The starting design is a 118-residue nanobody that sits against a largely helical patch of a bacterial 2,3,4,5-tetrahydropyridine-2,6-dicarboxylate N-acetyltransferase. All structures and outcomes described here are computed predictions, not experimental results.

Target sequence: MAINGPDVTLDHPAFIHPSAEIFGKVHIGRDASVWLNVVIRAENQSVEIGEGSNVQDFVMIHVGASTGTRIGRHCSIAHHSTVHGCTLGDNCLVGINVTIMDGAVIGKNCVIGGHSLITENTVIPDNSIVMGTPGRVVKTRNSFMQTRMNALAYVRNAKAYAAGRYREWDQPEFVAAMMAARAEFEREMAEAESAMAEQNAT

Starting design: QVQLQESGGGLVQAGGSLRLSCTTSGFISSSSIISWFRQAPGEEREFVGRIKYIDGDTRYADSVKGRFTISRDNAKNTFYLQMNSLKTEDTAVYYCAALDMSTLDVYWGQGTQVTVSS

Numbering is sequential along each chain rather than by an antibody scheme, so every residue numbered above 118 belongs to the target.

The binder's CDR2 meets the polar part of the site: Arg50 hydrogen-bonds to the backbone of target Asp170, Lys52 forms a salt bridge with its side chain, and Arg59 contacts Gln171 and Pro172. In CDR3, Leu99, Met101, Leu104 and Val106 cover a more hydrophobic surface that includes target Met149, Trp169, Met178 and Met179. Framework residues Phe37, Phe47 and Trp108 add packing around target Pro172, Ala176 and Met179.

## Round 1: position 33

The p.Ile33Met variant, modelled in complex with the target, seems to bind about as well as the starting design. In CDR1, Ile33 rests against target Asp170 and Val175, whereas methionine only grazes these and Trp169. A new contact between binder Met101 and target Phe174 may offset the looser fit. The starting design remains the current lead.

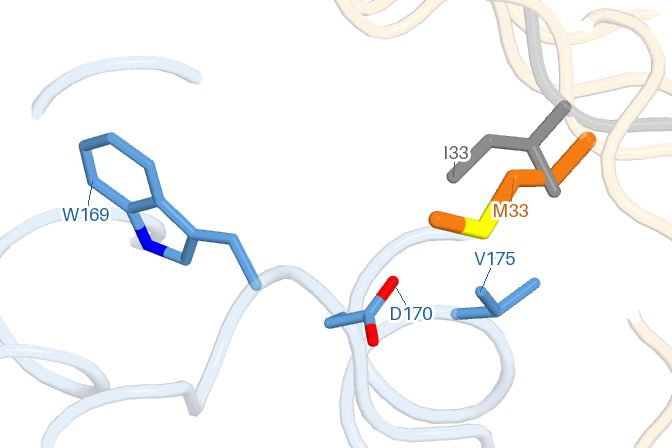
The p.Ile33Met site, with the old side chain in gray, the new one in orange, and target Trp169, Asp170 and Val175 in blue. These views use one predicted model apiece and draw its polar contacts as dashes; the discussion ignores those that don't recur across predictions.

## Round 2: position 52

The binder is changed by p.Lys52Asp. What follows for predicted binding is severe impairment. Lys52 pairs with target Asp170, so an aspartate probably turns attraction into repulsion, although the variant cannot be placed reliably enough to confirm this. Lysine stays.

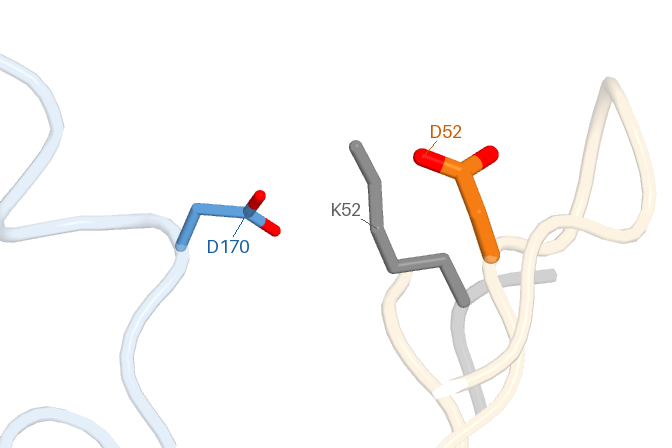
The p.Lys52Asp mutation beside target Asp170.

## Round 3: position 106

Introducing p.Val106Tyr greatly decreases predicted affinity. Val106 lies against target Met179 and Arg182, where there may be too little room for an aromatic ring. The variant yields no dependable complex and is dropped.

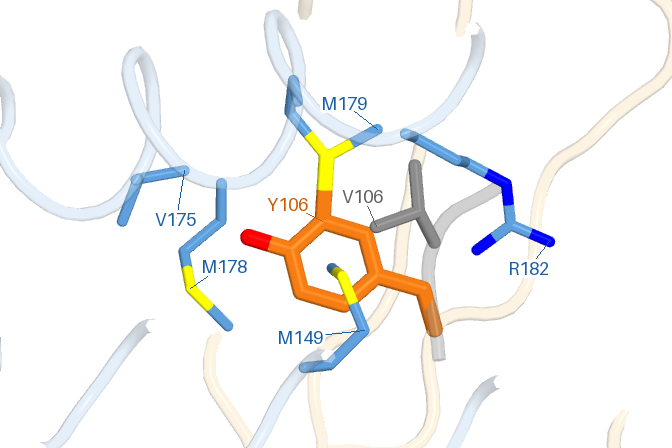
The p.Val106Tyr mutation near target Met178, Met179 and Arg182.

## Round 4: position 105

Modelled with the target, the p.Asp105Gln variant is seemingly a weaker binder. Asp105 in CDR3 only brushes target Arg182, but its negative charge may supply an attraction that neutral glutamine lacks. The variant's placement is uncertain, and aspartate is retained.

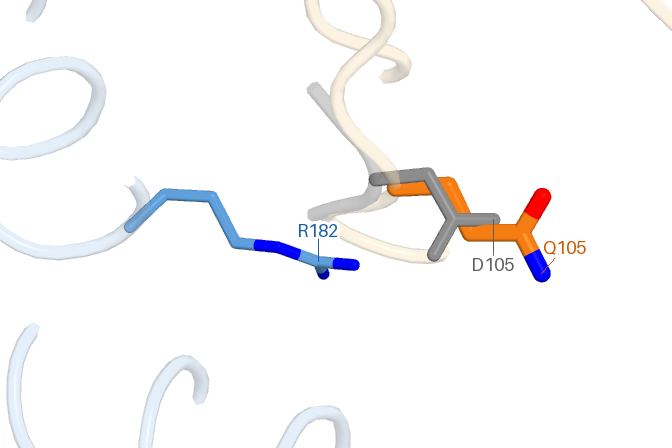
The p.Asp105Gln mutation beside target Arg182.

## Round 5: positions 33 and 58

The binder receives p.Ile33Tyr/p.Thr58Ala, and the predicted result is enhanced binding. Tyr33 keeps the contact with target Val175 and trades packing against Asp170 for a hydrogen bond to the Trp169 backbone. Binder Phe47 and Met101 also gain contacts with target Val175 and Phe174, respectively. Position 58 in CDR2 makes no lasting contact in either form, so the ring is the likelier contributor, though neither mutation is tested alone. This variant becomes the current lead.

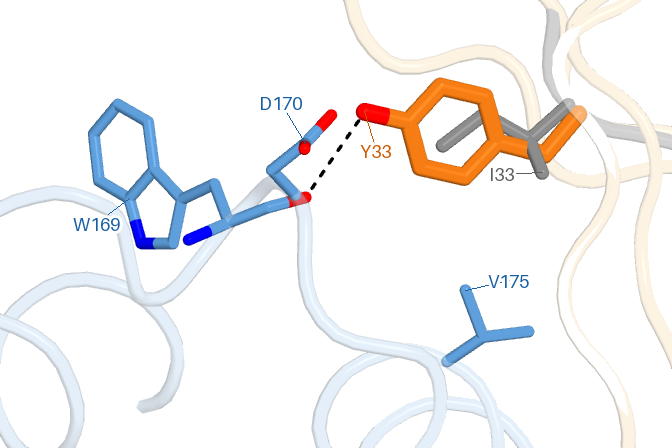
The p.Ile33Tyr mutation with target Trp169, Asp170 and Val175.

## Round 6: position 99

Introducing p.Leu99Ile decreases computed affinity. Leu99 in CDR3 lightly touches target Met178 and Met179, while isoleucine sits more firmly on Met179, so the contacts do not explain the loss. Leucine is kept.

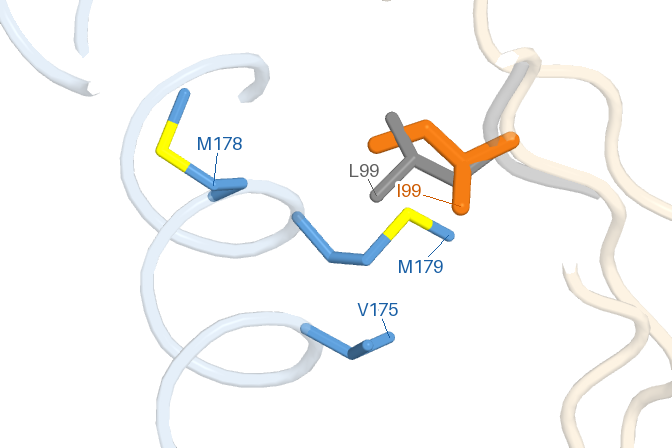
The p.Leu99Ile mutation with target Val175, Met178 and Met179.

## Round 7: positions 33 and 106

The p.Tyr33Ser/p.Val106Tyr variant is modelled as a much weaker binder than the current lead. Serine removes the ring that meets target Val175 and is probably too short to reach the Trp169 backbone. Tyr106, replacing the valine beside target Met179 and Arg182, is already unfavorable alone. No reliable structure emerges, and neither mutation is kept.

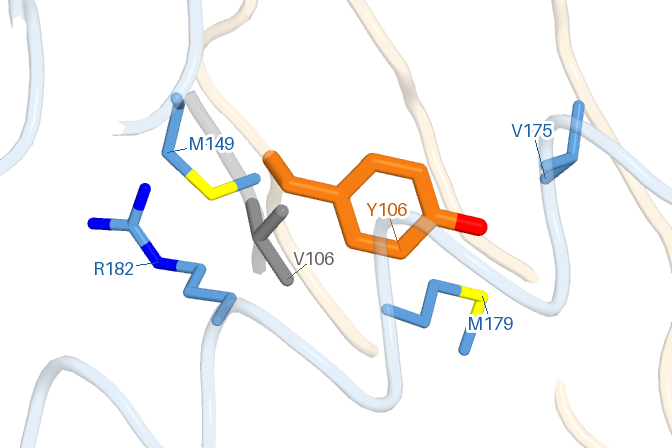
The p.Val106Tyr mutation near target Val175, Met179 and Arg182.

## Round 8: positions 104 and 106

The binder is changed by p.Leu104Phe/p.Val106Leu, with essentially no net effect on predicted binding. Phe104 retains leucine's contacts with target Met149 and Asn150, and adds Met178 and a hydrogen bond from its own backbone to Arg182. Both additions also occur with the starting design's leucine, so they may represent little gain. Leu106 meets the same partners as valine. The current lead is unchanged.

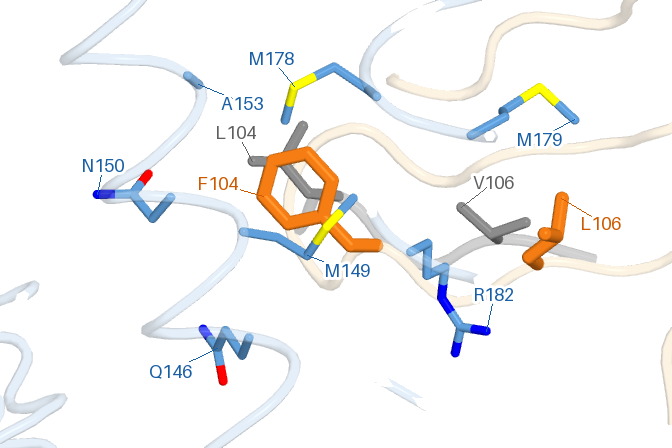
The p.Leu104Phe/p.Val106Leu pair with target Met149, Asn150, Met178, Met179 and Arg182.

## Round 9: positions 33 and 104

Introducing p.Tyr33Phe/p.Leu104Trp increases predicted affinity. Trp104 extends beyond leucine's partners, target Met149 and Asn150, to Ala153, Phe174 and Met178. It also hydrogen-bonds to Asn150 and, through its backbone, to Arg182. The broad indole appears well suited to this mostly nonpolar surface. Phe33 loses the hydrogen bond to target Trp169 but stays against Val175, suggesting that the hydroxyl is dispensable here. The two contributions are not separated, and both mutations enter the current lead.

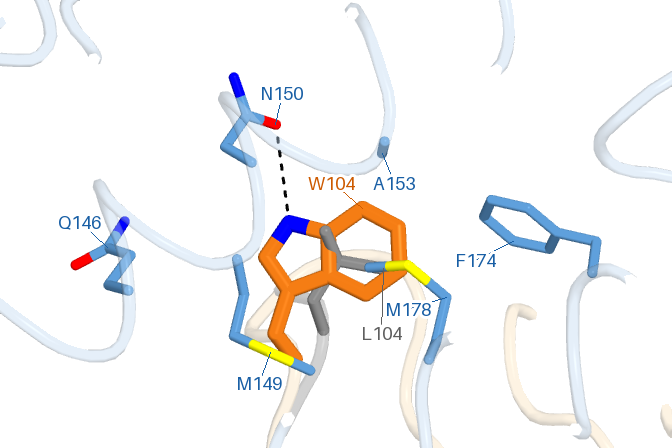
The p.Leu104Trp mutation among target Met149, Asn150, Ala153, Phe174 and Met178.

## Round 10: positions 104 and 105

The p.Trp104Asn/p.Asp105Glu variant, modelled in the complex, appears to bind far more weakly. Asn104 hydrogen-bonds to the backbone of target Gln146 but keeps only Met149 of tryptophan's partners. Glu105, like aspartate, just skims target Arg182. Lost hydrophobic packing is the more plausible cause, and the pair is discarded.

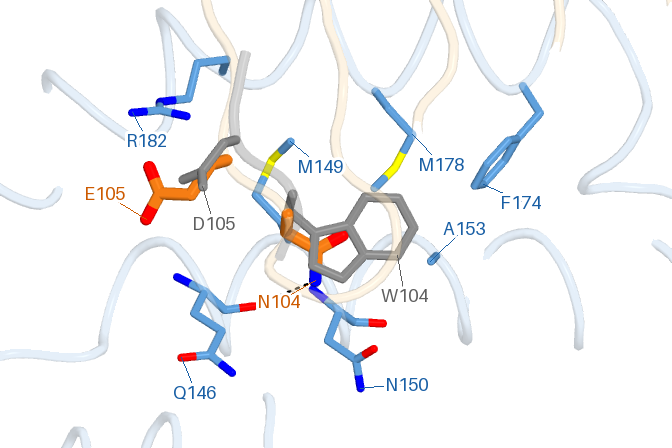
The p.Trp104Asn/p.Asp105Glu pair with target Gln146, Met149, Phe174 and Arg182.

## Round 11: positions 59 and 97

The binder receives p.Arg59Leu/p.Ala97Val, and predicted binding is impaired. In CDR2, Leu59 preserves the packing against target Pro172 but cannot form the salt bridge that Arg59 now makes with Asp170. Binder Arg50 also loses its hydrogen bond to Asp170 and its contact with Val175, and Trp104 its hydrogen bond to Asn150. Position 97 in CDR3 hardly reaches target Met179 either way, which points tentatively to the lost arginine. Neither mutation is adopted.

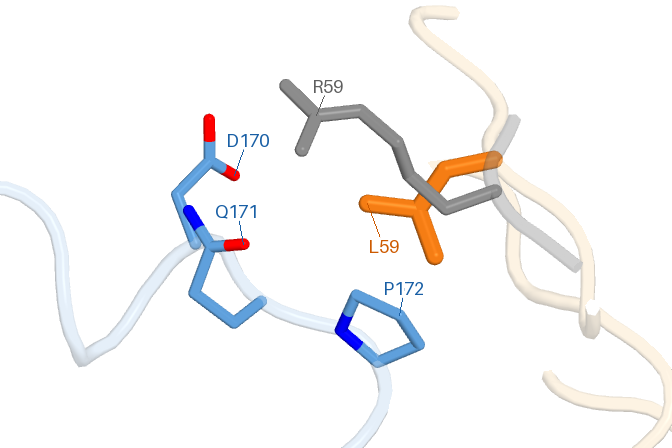
The p.Arg59Leu mutation with target Asp170, Gln171 and Pro172.

## Round 12: positions 33 and 106

Introducing p.Phe33Pro/p.Val106Tyr sharply decreases computed affinity. Pro33 loses touch with target Val175, and Tyr106 keeps Met179 but not Arg182. The whole binder shifts, giving up framework contacts with target Ala176 and Met179 and the hydrogen bond from Arg50 to Asp170. New contacts, including a salt bridge from binder Arg59 to target Glu173, apparently cannot compensate. The current lead stands.

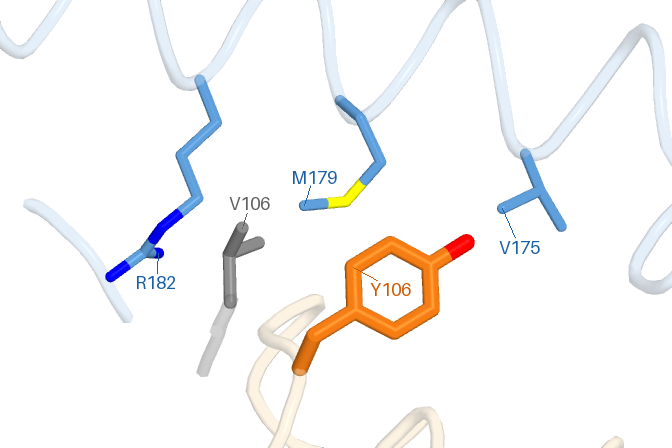
The p.Val106Tyr mutation with target Val175, Met179 and Arg182.

## Round 13: position 106

The p.Val106Ala variant, modelled with the target, is seemingly a stronger binder. Alanine still contacts target Met179 and Arg182, while nearby binder Trp104 gains packing against Gln146 and loses its hydrogen bond to Asn150. The smaller side chain may let CDR3 settle more comfortably. This variant becomes the current lead.

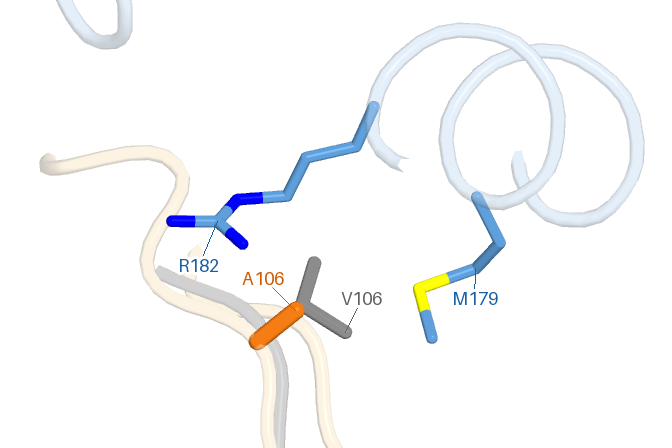
The p.Val106Ala mutation beside target Met179 and Arg182.

## Round 14: positions 104 and 106

The binder is changed by p.Trp104Ile/p.Ala106Asp. What follows is a large loss of predicted binding. Isoleucine probably cannot span the surface that tryptophan covers, and Asp106, though it might pair with target Arg182, would put a charge beside nonpolar Met179. Without a trustworthy structure, both explanations are tentative. The pair is dropped.

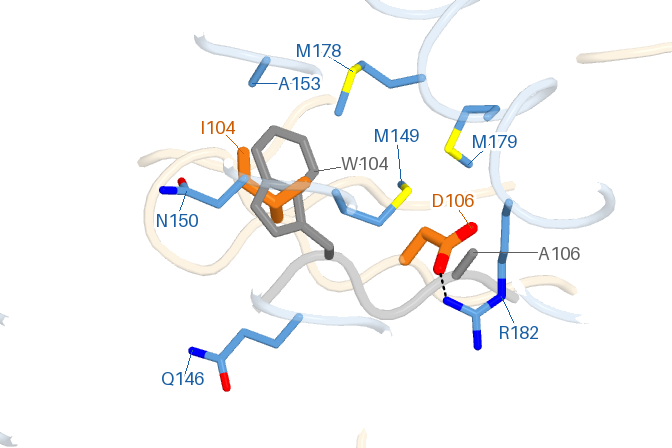
The p.Trp104Ile/p.Ala106Asp pair with target Met149, Met178, Met179 and Arg182.

## Round 15: positions 50 and 106

Introducing p.Arg50Gln/p.Ala106Val leaves predicted affinity about the same. In CDR2, Gln50 keeps the hydrogen bond to the target Asp170 backbone, loses arginine's salt bridge to that residue, and touches Pro172 instead of Val175. Val106 has the same partners as alanine. New packing by binder Phe33, Ala97 and Leu99 may balance the losses, which include Trp104's contact with target Gln146. The current lead is retained.

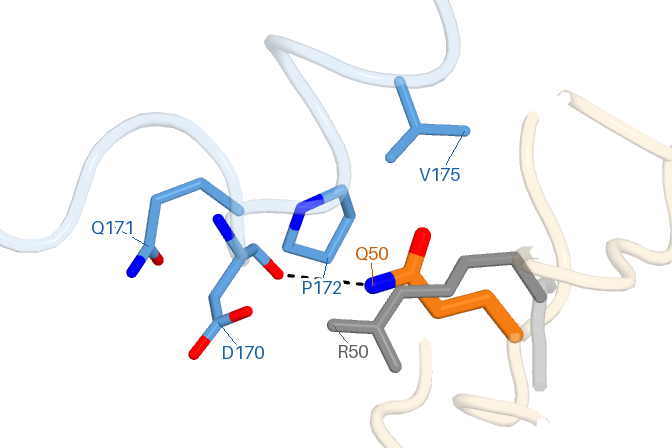
The p.Arg50Gln mutation with target Asp170, Pro172 and Val175.

## Round 16: positions 33 and 99

The p.Phe33Tyr/p.Leu99Ile variant is modelled as a much weaker binder. Both positions keep their target partners, Val175 and Met179 respectively. Binder Arg50 loses Val175, and Met101 moves from Trp169 to Phe174, but these small changes hardly explain so large a loss. Its direction agrees with the earlier result for Ile99 alone, and neither mutation is kept.

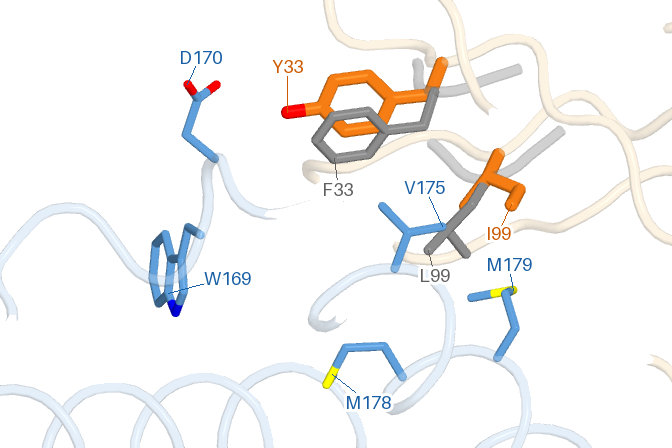
The p.Phe33Tyr/p.Leu99Ile pair with target Trp169, Val175 and Met179.

## Round 17: positions 57 and 104

The binder receives p.Asp57Arg/p.Trp104Gln, and predicted binding is severely impaired. Asp57 in CDR2 lies near the similarly charged target Asp170, so arginine could relieve a repulsion. Any such benefit is probably outweighed by replacing the broadly packed indole with polar glutamine. The variant has no well-defined placement and is discarded.

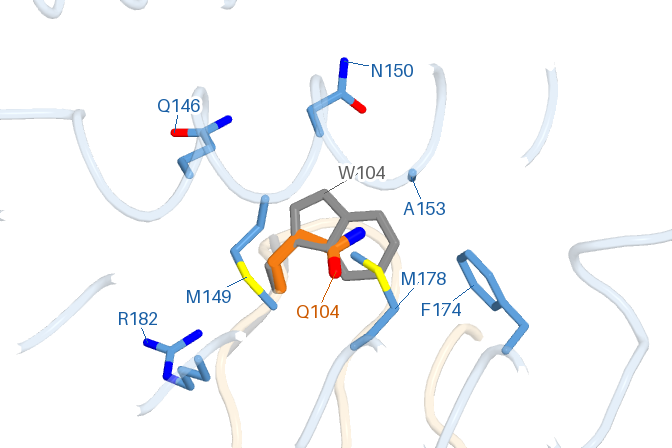
The p.Trp104Gln mutation among target Met149, Asn150, Phe174 and Met178.

## The final design and what the target favors

The best design comes from round 13 and carries p.Ile33Phe/p.Thr58Ala/p.Leu104Trp/p.Val106Ala. It is predicted to bind far better than the starting design, with a confidently modelled interface.

Final design: QVQLQESGGGLVQAGGSLRLSCTTSGFISSSSFISWFRQAPGEEREFVGRIKYIDGDARYADSVKGRFTISRDNAKNTFYLQMNSLKTEDTAVYYCAALDMSTWDAYWGQGTQVTVSS

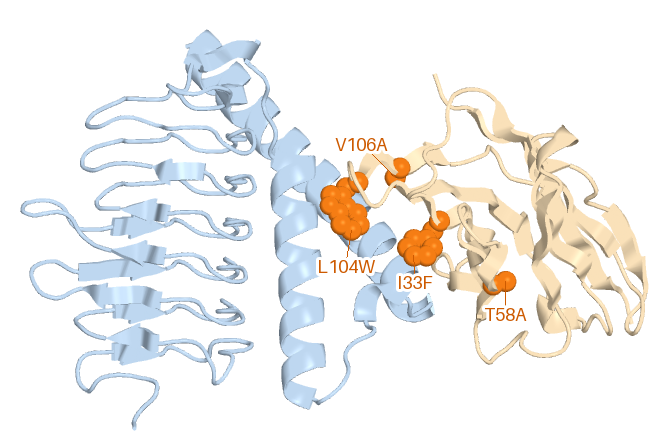
The final complex, with the target in pale blue, the binder in pale orange and the side chains that differ from the start as orange spheres.

The predictions favor broad hydrophobic packing alongside positive charge around target Asp170. Binder position 104 is best served by tryptophan, spanning target Met149, Ala153, Phe174 and Met178, and position 33 by an aromatic ring against Val175, although both preferences rest on paired mutations. At target Met179, they favor leucine at 99 and a small alanine at 106, supported by the unvaried framework residues Phe37 and Trp108. Around Asp170, the evidence is clearest for Lys52 and suggestive for Arg59, while position 50 appears to tolerate a glutamine that preserves its hydrogen bond.

The predictions disfavor aspartate at 52, tyrosine at 106, isoleucine at 99 and glutamine in place of Asp105. Pairs that put serine or proline at 33, or replace Trp104 with asparagine, glutamine or isoleucine, are also expected to bind far more weakly.